Designing a helical minibinder against a Cytophagia thioesterase domain-containing protein

The binder covers a surface formed by the target's N-terminal helix, a nearby strand and loop, and the C-terminal tail. Nonpolar side chains lie in the middle of this surface, with charged ones around them. The target is a thioesterase domain-containing protein from Cytophagia, possibly a single domain of it, and the binder is a helical protein of 79 residues. Every structure and binding effect described here is computed, not measured.

Target sequence: MNKTEHYDFLVKLFHSAPINKTIFVGSDMSLSDGEAKYELTVKEEFFHGGEAMHGAIYFKLLDDAAYFACATEVDDYFLVTKSYQIEFVRPVMGGKLTAKGKLLKADENGFLASSEILNEEGKVVGKGEGIFVKSRKPMPKLKD

Starting binder sequence: GGERSEEELEWDLFELSMMKQYLTAYVMLRTDDEEFIAEFREEMEALLEELEENGDFEEIADAMEAVWEAFMAEIRRRQ

A model of the two together, with the target as the first chain:
């Protein structure tokens, strides 16, 4: 697959996930070499009892941004999140969020990627790094 | 049967469910025919059921690939 087809496939994959068609409907994913941008408008359904965005939502954005950044560089295996270390920097009470993922290192043992979430003012609200690993079995190769 | 642990089956199902999702995305990239996509999903789910009923991981994975190749070939024929 050429890069354009690969990115189109990854965006289709993102939107095909049930969680992205329901809880996170209206989100957007865009890709470039080793990078991903994941945009989402905060909904009240994301809040914990303290009336701010739940930490699980930070992770969802950070993990997907990092995952898809790695995925831009892999077309023969799917990836699975192995671990992610997260720092909660600022509370979020609304607005549009932009999560940016960046592949940092890739080798035979896995992929290291960082991601961060920016609010509408451009301030970091959450960030971290994750480790992603290839599936046990490669994906079938396209033959056309 | 006792040929694999419940934990091994859980990971096998997880991996092949991910493969199904990826293969389905490839189909959806090439066609907007919702009935065709639904037929593909049905075939993938049937294979996952075979895995749960004591199917071999490698054999099921190979069957998923074969089904996917057939659906992709049909898309090319229609173009």
């Amino acid at each position: 697959m050429n890069k354009t087809e690969h990115y189109d496939f990854l965006v289709k994959l993102f939107h095909s996930a049930p969680i992205n068609k329901t809880i996170f409907v209206g989100s957007d994913m865009s890709l470039s070499d080793g990078e991903a941008k994941y945009e989402l408008t905060v909904k009240e359904e994301f809040f914990h009892g303290g009336e701010a965005m739940h930490g699980a939502i930070y992770f969802k954005l950070l993990d997907d941004a990092a995952y898809f950044a790695c995925a831009t560089e892999v077309d023969d295996y799917f990836l699975v999140t192995k671990s992610y270390q997260i720092e909660f920097v600022r509370p979020v009470m609304g607005g549009k969020l932009t999560a940016k993922g960046k592949l940092l290192k890739a080798d035979e043992n896995g992929f290291l990627a960082s991601s961060e979430i920016l609010n509408e003012e451009g301030k970091v609200v959450g960030k971290g790094e994750g480790i992603f690993v290839k599936s046990r079995k490669p994906m079938p190769k396209l033959k056309d | 049967g006792g040929e694999r642990s419940e934990e091994e089956l859980e990971w096998d199902l997880f991996e092949l469910s991910m493969m199904k999702q990826y293969l389905t995305a490839y189909v959806m990239l090439r066609t907007d025919d919702e009935e065709f996509i639904a037929e593909f999903r049905e075939e993938m789910e049937a294979l996952l059921e075979e895995l749960e009923e004591n199917g071999d991981f490698e054999e099921i994975a190979d069957a998923m690939e074969a089904v996917w190749e057939a659906f992709m070939a049909e898309i090319r024929r229609r173009q």

At the outset, the binder's helix 1 lies across target Phe9, Leu13 and Phe78, while its helix 3 follows the target's tail from Arg136 to Lys143. Residues belong to the binder unless marked as the target's. Each variant is built on the current lead, meaning the best design so far, and is compared with it.

1. F71Y adds a hydroxyl to Phe71, a helix 3 residue with no steady target contact. The modelled interface is about as stable as before. Tyr71 does not engage the target either, which probably explains the result, and the starting design remains the current lead.

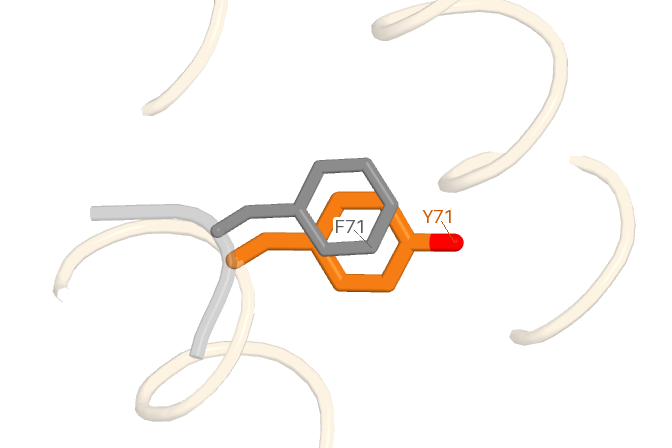
F71Y has no target residue near enough to draw; close-ups show the old side chain in gray, the new in orange and target residues in blue. Each close-up shows one of several predicted models, with close polar atoms joined by dashes; a bond that most other predictions lack is treated as absent in the text.

2. E10A removes a charge from helix 1 and A63R adds one to helix 3, both at positions without lasting target contact. The prediction is essentially no effect on binding. Neither new side chain engages the target, although Met28 loses contact with target Lys12. The pair is not kept.

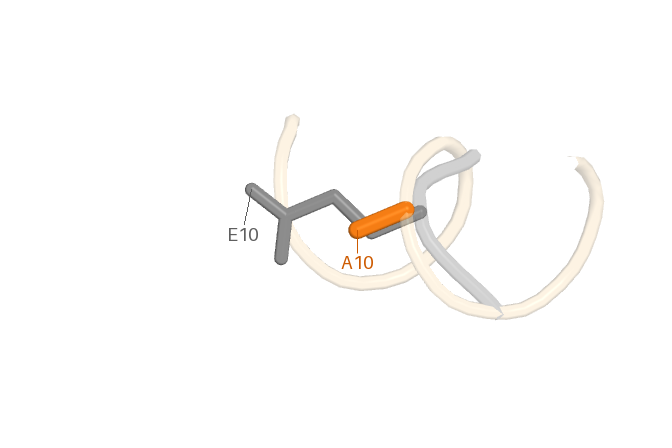
E10A, with no target residue close enough to draw.

3. E15A, L29N and R76K are made together. In helix 1, Glu15 forms a salt bridge with target Arg136 and hydrogen bonds to the tail's backbone, while Leu29 rests on target Asp8 and Phe9. Arg76, in helix 3, only grazes target Asp144. The variant is predicted to hold the target far less firmly and is discarded. It has no reliable bound position. Losing the polar network of Glu15 is a plausible cause, but that substitution is not tested alone.

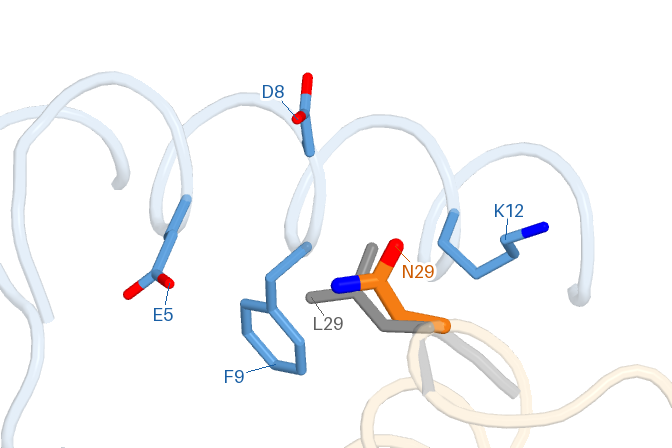
L29N laid onto the earlier design's pose, beside target Glu5, Asp8, Phe9 and Lys12.

4. M19Y in helix 1 and A61S in helix 3 replace residues that both lie against target Lys137. Predicted binding improves, and this variant becomes the current lead. Tyr19 and Ser61 keep that contact, and the tyrosine also reaches target Phe78, Met139 and Pro140. Glu65 gains a salt bridge to target Lys137 as Glu58 loses one, and Met28 leaves target Lys12. The broad ring may fill the space beside the tail better than methionine, though the serine could also contribute.

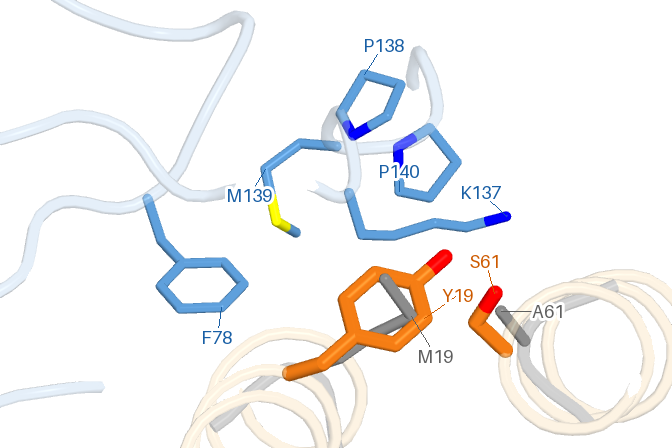
M19Y and A61S with target Phe78, Lys137, Met139 and Pro140.

5. Y26W enlarges a helix 1 ring that touches target Met1, Phe9, Met139 and Leu142. The computed interface is about as stable as before, so Tyr26 stays. Trp26 keeps these partners except target Met139, and Met28 regains target Lys12. The extra bulk appears to offer no net advantage.

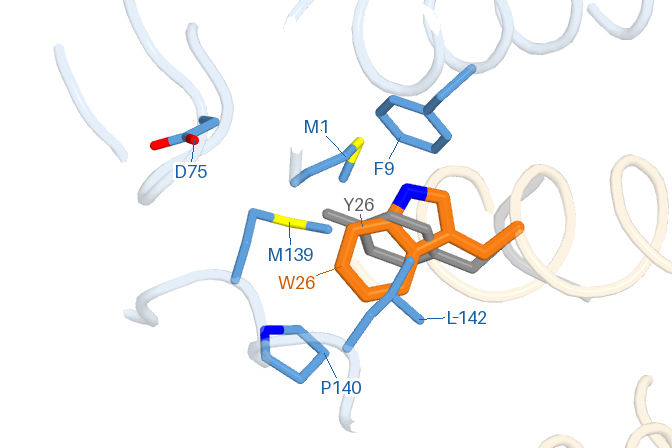
Y26W with target Met1, Phe9, Met139 and Leu142.

6. F57L and D62K alter helix 3, where Phe57 lies against target Arg136 and Asp62 pairs with target Lys137. The prediction is reduced binding, and the pair is dropped. Leu57 shifts to target Lys137, Lys62 finds no steady partner, and Glu15, Tyr19 and Leu23 lose some contact with the tail. Replacing an acid with a base beside a target lysine is a likely cost, although the smaller residue at 57 may share the blame.

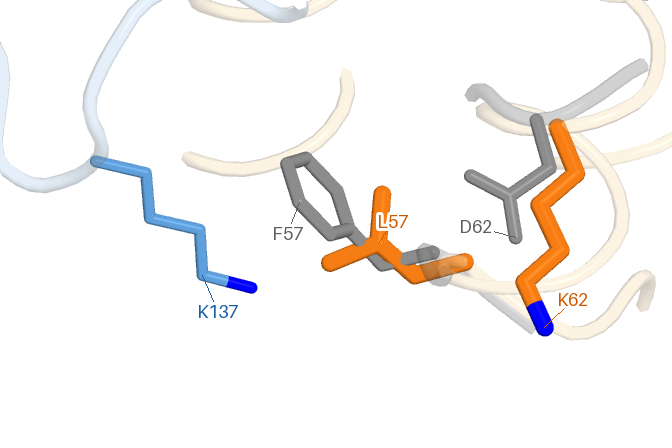
F57L and D62K near target Lys137, with the old binder laid onto the new pose.

7. Y26Q puts a polar amide in place of the ring that meets target Met1, Phe9, Met139 and Leu142. The binder is expected to hold the target less firmly, so the current lead stands. Gln26 retains only target Phe9, and Arg30 loses its salt bridge to target Glu5, though Met18 gains target Val80. Glutamine probably offers too little hydrocarbon surface for this patch.

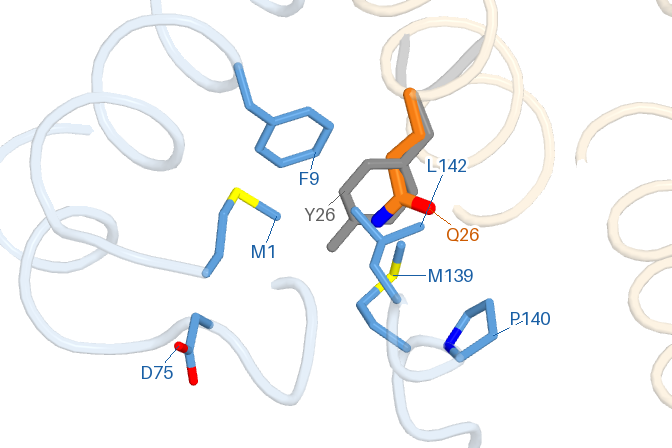
Y26Q with target Met1, Phe9, Met139 and Leu142.

8. E65Y replaces a helix 3 glutamate that pairs with target Lys137 and touches target Pro140. Predicted binding is reduced, and Glu65 is retained. Tyr65 still meets the proline but cannot form the salt bridge, and the link between Arg30 and target Glu5 also disappears. Charge seems more useful here than aromatic surface.

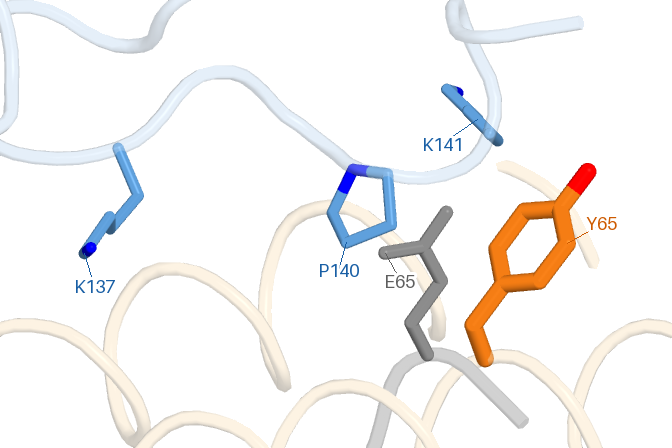
E65Y with target Lys137, Pro140 and Lys141.

9. Y19D and Q21F both change helix 1. Tyr19 nestles among target Phe78, Lys137, Met139 and Pro140, whereas Gln21 only brushes the region around target Leu13 and Ser16. The modelled interface is far less stable, and the variant is set aside. No dependable bound arrangement emerges. Burying a short carboxylate among largely nonpolar groups would be costly, but the added phenylalanine may also interfere.

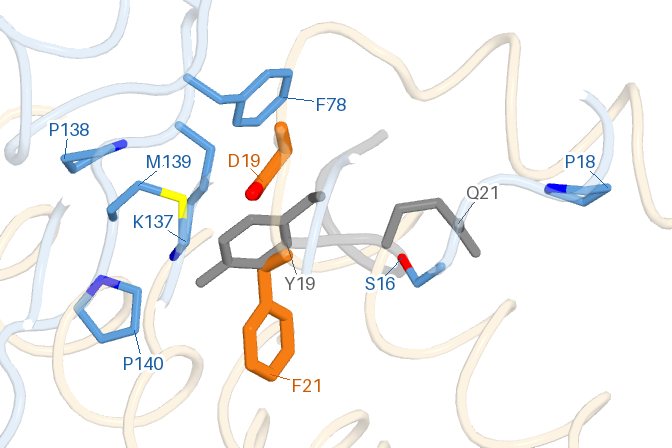
Y19D and Q21F laid onto the earlier design's pose, near target Ser16, Pro18, Phe78 and Lys137 to Pro140.

10. Y22L is combined with F57Y and S61W. Tyr22, in helix 1, sits among target Phe9, Leu13, Phe78 and Met139 and hydrogen bonds to target Tyr67. Phe57 and Ser61 touch target Arg136 and Lys137, respectively. The prediction is much weaker binding, and none of the substitutions is kept. The binder cannot be placed with confidence. Tryptophan might crowd the tail where serine fitted, but the effects cannot be separated.

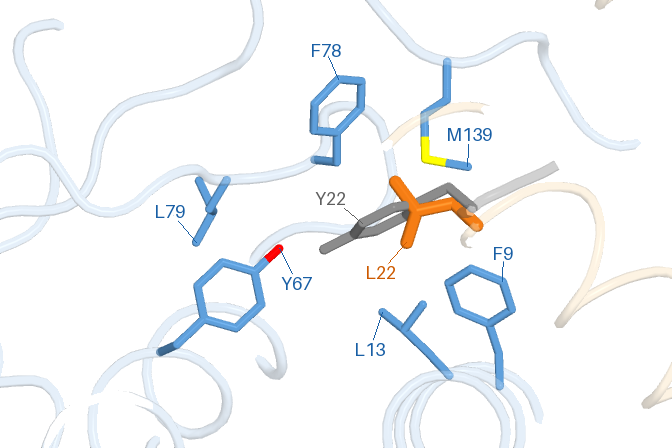
Y22L with target Phe9, Leu13, Tyr67, Phe78 and Met139.

11. S61N and D62Y enlarge neighbours that meet target Lys137, the first through close packing and the second through a salt bridge. This variant is predicted to grip the target far less firmly and is rejected. Its bound position is uncertain. Added bulk around the lysine, together with the lost charge, may keep helix 3 from settling against the tail.

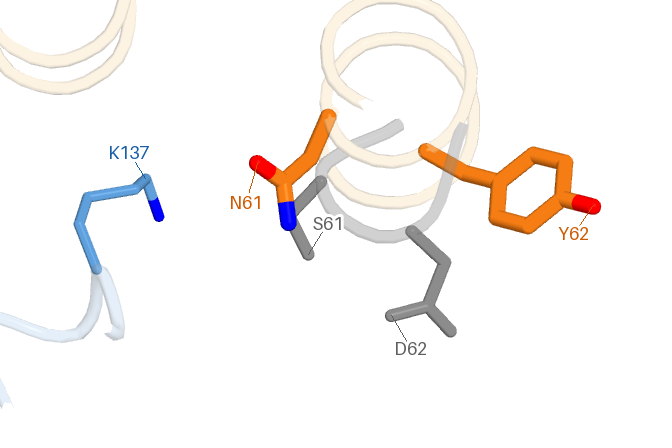
S61N and D62Y with target Lys137.

12. W11Q and W68F replace two tryptophans. Trp11 in helix 1 makes only glancing contact with target Arg136, while Trp68 in helix 3 covers target Pro140 and Leu142. Computed binding falls sharply, so both tryptophans stay. There is no trustworthy pose to inspect. A smaller ring at 68 may cover the tail poorly, though a role for Trp11 cannot be excluded.

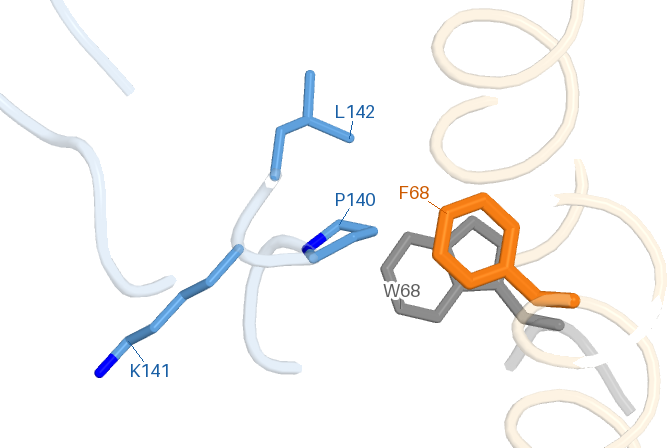
W68F with target Pro140, Lys141 and Leu142.

13. E69Y changes a helix 3 glutamate that paired with target Lys143 in the starting design but has no steady partner in the current lead. The modelled interface is more stable, and the substitution is carried forward. Tyr69 lies against target Pro140 and hydrogen bonds to the backbone of target Lys141. Ala25 and Met28 also gain contact with target Lys12, while Arg30 loses target Glu5. The likely benefit is that an idle position now offers both a ring and a hydrogen bond to the tail.

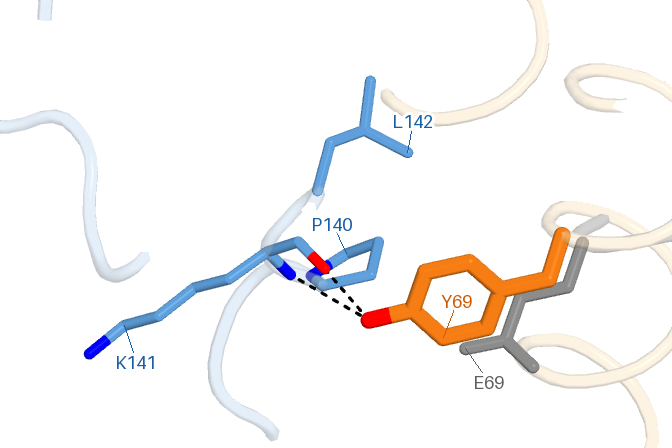
E69Y with target Pro140, Lys141 and Leu142.

14. A25K puts a long, charged side chain in helix 1 where a methyl group meets target Phe9, Lys12 and Leu13. The prediction is a large loss of binding, and Ala25 is retained. No convincing complex is found. Lysine is probably too large for this close approach between helices, and its charge may also repel target Lys12.

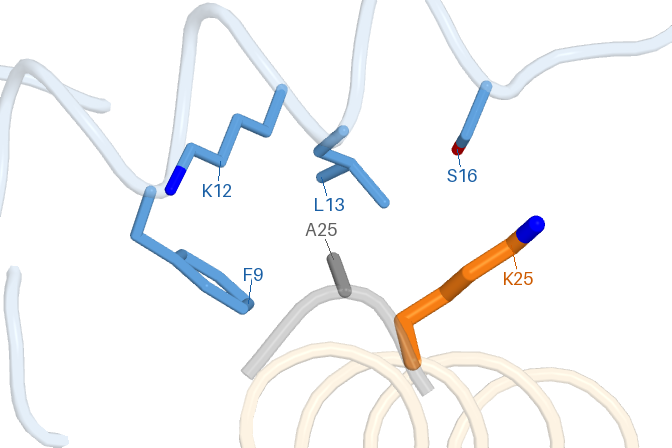
A25K with target Phe9, Lys12, Leu13 and Ser16.

15. Y22L is now paired with M28L. Tyr22 occupies the nonpolar patch beside target Tyr67, and Met28, further along helix 1, touches target Lys12 and Ser16. The binder is expected to hold the target much more loosely, so the current lead is unchanged. Its placement is again unreliable. Both variants containing Leu22 fare badly, suggesting that leucine's shape fits poorly, but neither tests it alone.

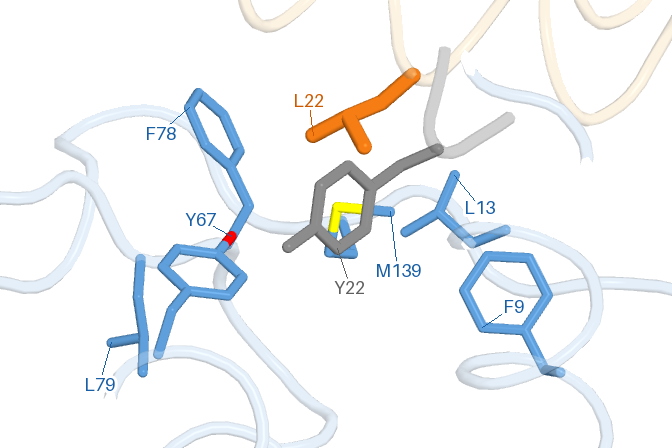
Y22L with target Phe9, Leu13, Tyr67 and Phe78.

16. Y19F and Y26F remove two hydroxyls. Tyr19 touches target Phe78 and the tail, and Tyr26 now touches target Phe9 and Met139. Predicted binding is about the same, and the tyrosines remain. Phe19 keeps the same partners, while Phe26 adds target Met1 and Leu142. Arg30 regains target Glu5 as Ala25 loses target Lys12. The hydroxyls appear to contribute little.

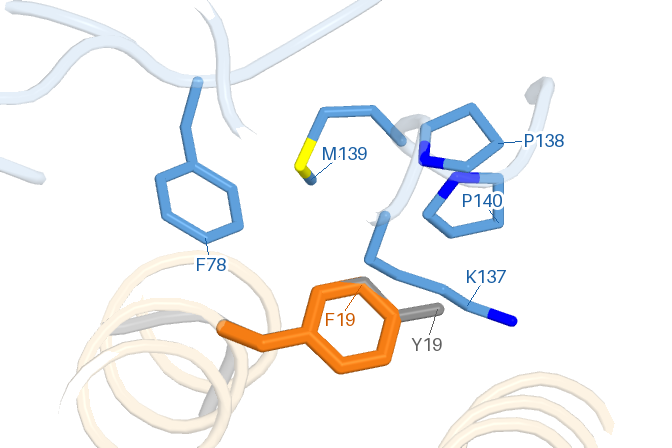
Y19F with target Phe78, Lys137, Met139 and Pro140.

17. Y22M, M28E and Y69E are made together. They replace the ring on the target's central nonpolar patch, the methionine against target Lys12 and Ser16, and the tyrosine that meets target Pro140 and Lys141. The computed interface is far less stable, and the variant is discarded. It yields no reliable contacts. Undoing the earlier gain at 69 probably contributes, but the shares of the other substitutions are unknown.

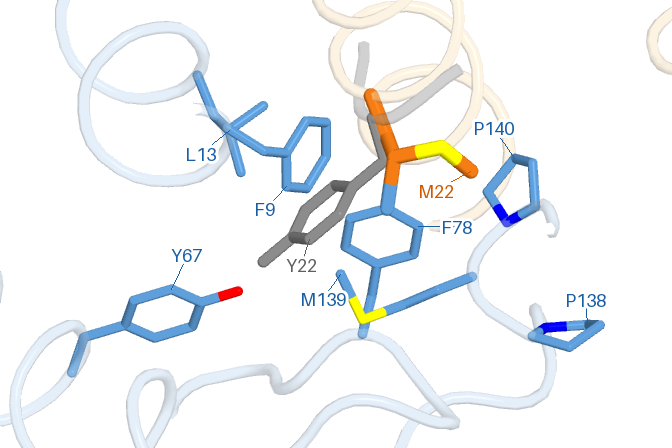
Y22M with target Phe9, Leu13, Tyr67, Phe78 and Met139.

18. Y26K and D62N replace the ring against target Phe9 and Met139 and the acid paired with target Lys137. The prediction is stronger binding, and both substitutions enter the current lead. Lys26 keeps the ring's partners, presumably through its methylene chain, which is longer than glutamine's. Asn62 hydrogen bonds to target Lys137 in place of the salt bridge, and Arg30 again pairs with target Glu5. These contacts suggest why the changes are tolerated but do not clearly explain the gain.

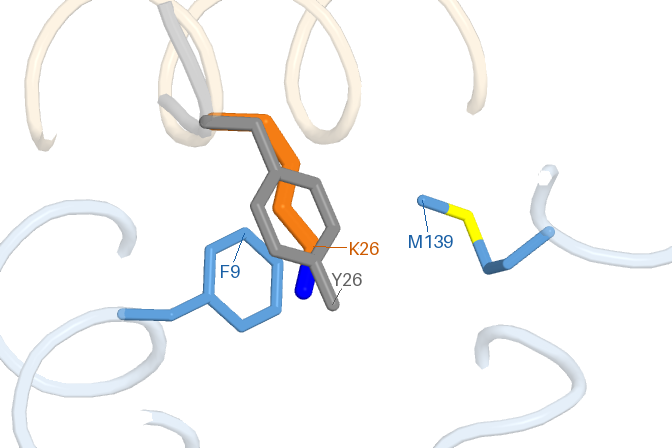
Y26K with target Phe9 and Met139.

19. Y22V, R41E and M72I span all three helices. Tyr22 fills the central patch and hydrogen bonds to target Tyr67, Arg41 in helix 2 sits near the like charge of target Lys21, and Met72 touches target Leu142. The binder is predicted to hold the target more firmly, and all three are kept. Val22 preserves the nonpolar contacts without the hydrogen bond, Glu41 has no steady partner, and Ile72 stays on target Leu142. Arg30 also reaches that leucine and Arg76 pairs with target Asp144, while Tyr19 loses target Met139. Relief of charge repulsion may help, but no single substitution can be credited. The contacts do not explain why valine is accepted at 22 when the leucine and methionine variants fare so poorly.

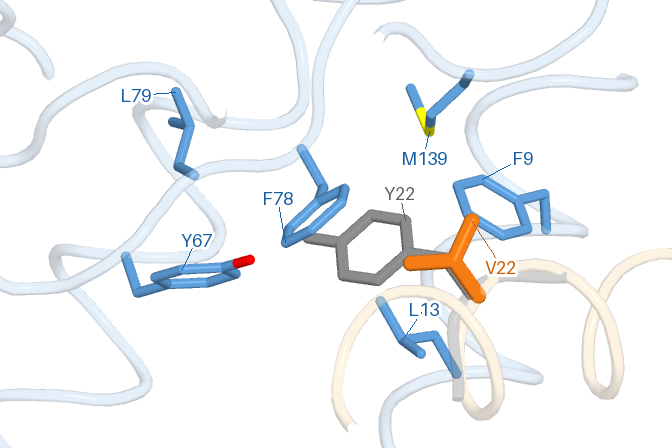
Y22V with target Phe9, Leu13, Tyr67, Phe78 and Met139.

Variant 19 is the best design overall, carrying M19Y, Y22V, Y26K, R41E, A61S, D62N, E69Y and M72I. Its interface is modelled with confidence, and it is predicted to bind far better than the starting design.

Final binder sequence: GGERSEEELEWDLFELSMYKQVLTAKVMLRTDDEEFIAEFEEEMEALLEELEENGDFEEISNAMEAVWYAFIAEIRRRQ

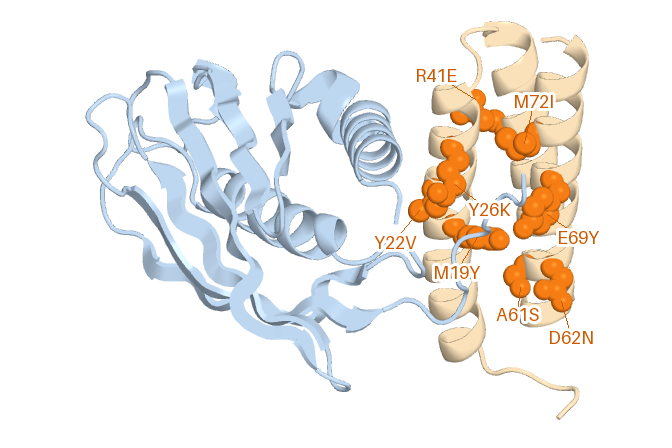
The final complex, with the target in pale blue, the binder in pale orange and side chains that differ from the start as orange spheres.

Along helix 1, the predictions favor well-fitted nonpolar surface against target Phe9, Leu13, Phe78 and Met139. Position 19 suits an aromatic ring, with or without a hydroxyl, and position 25 suits a small residue such as alanine. Position 26 accepts a ring or the long chain of lysine. Position 22 accepts tyrosine or, in the final combination, valine, so the hydrogen bond to target Tyr67 appears dispensable.

Along the target's tail, the predictions favor acidic or hydrogen-bonding partners for target Arg136 and Lys137, supplied by Glu15, Glu65 and either aspartate or asparagine at 62. They also favor aromatic cover for target Pro140 and Leu142, supplied by Trp68 and Tyr69. The clearest things to avoid are lysine at 25, glutamine at 26 and tyrosine in place of the acid at 65. Combined substitutions also argue, less directly, against an acid at 19, leucine at 22, bulk at 61 and 62, and positive charge facing target Lys137.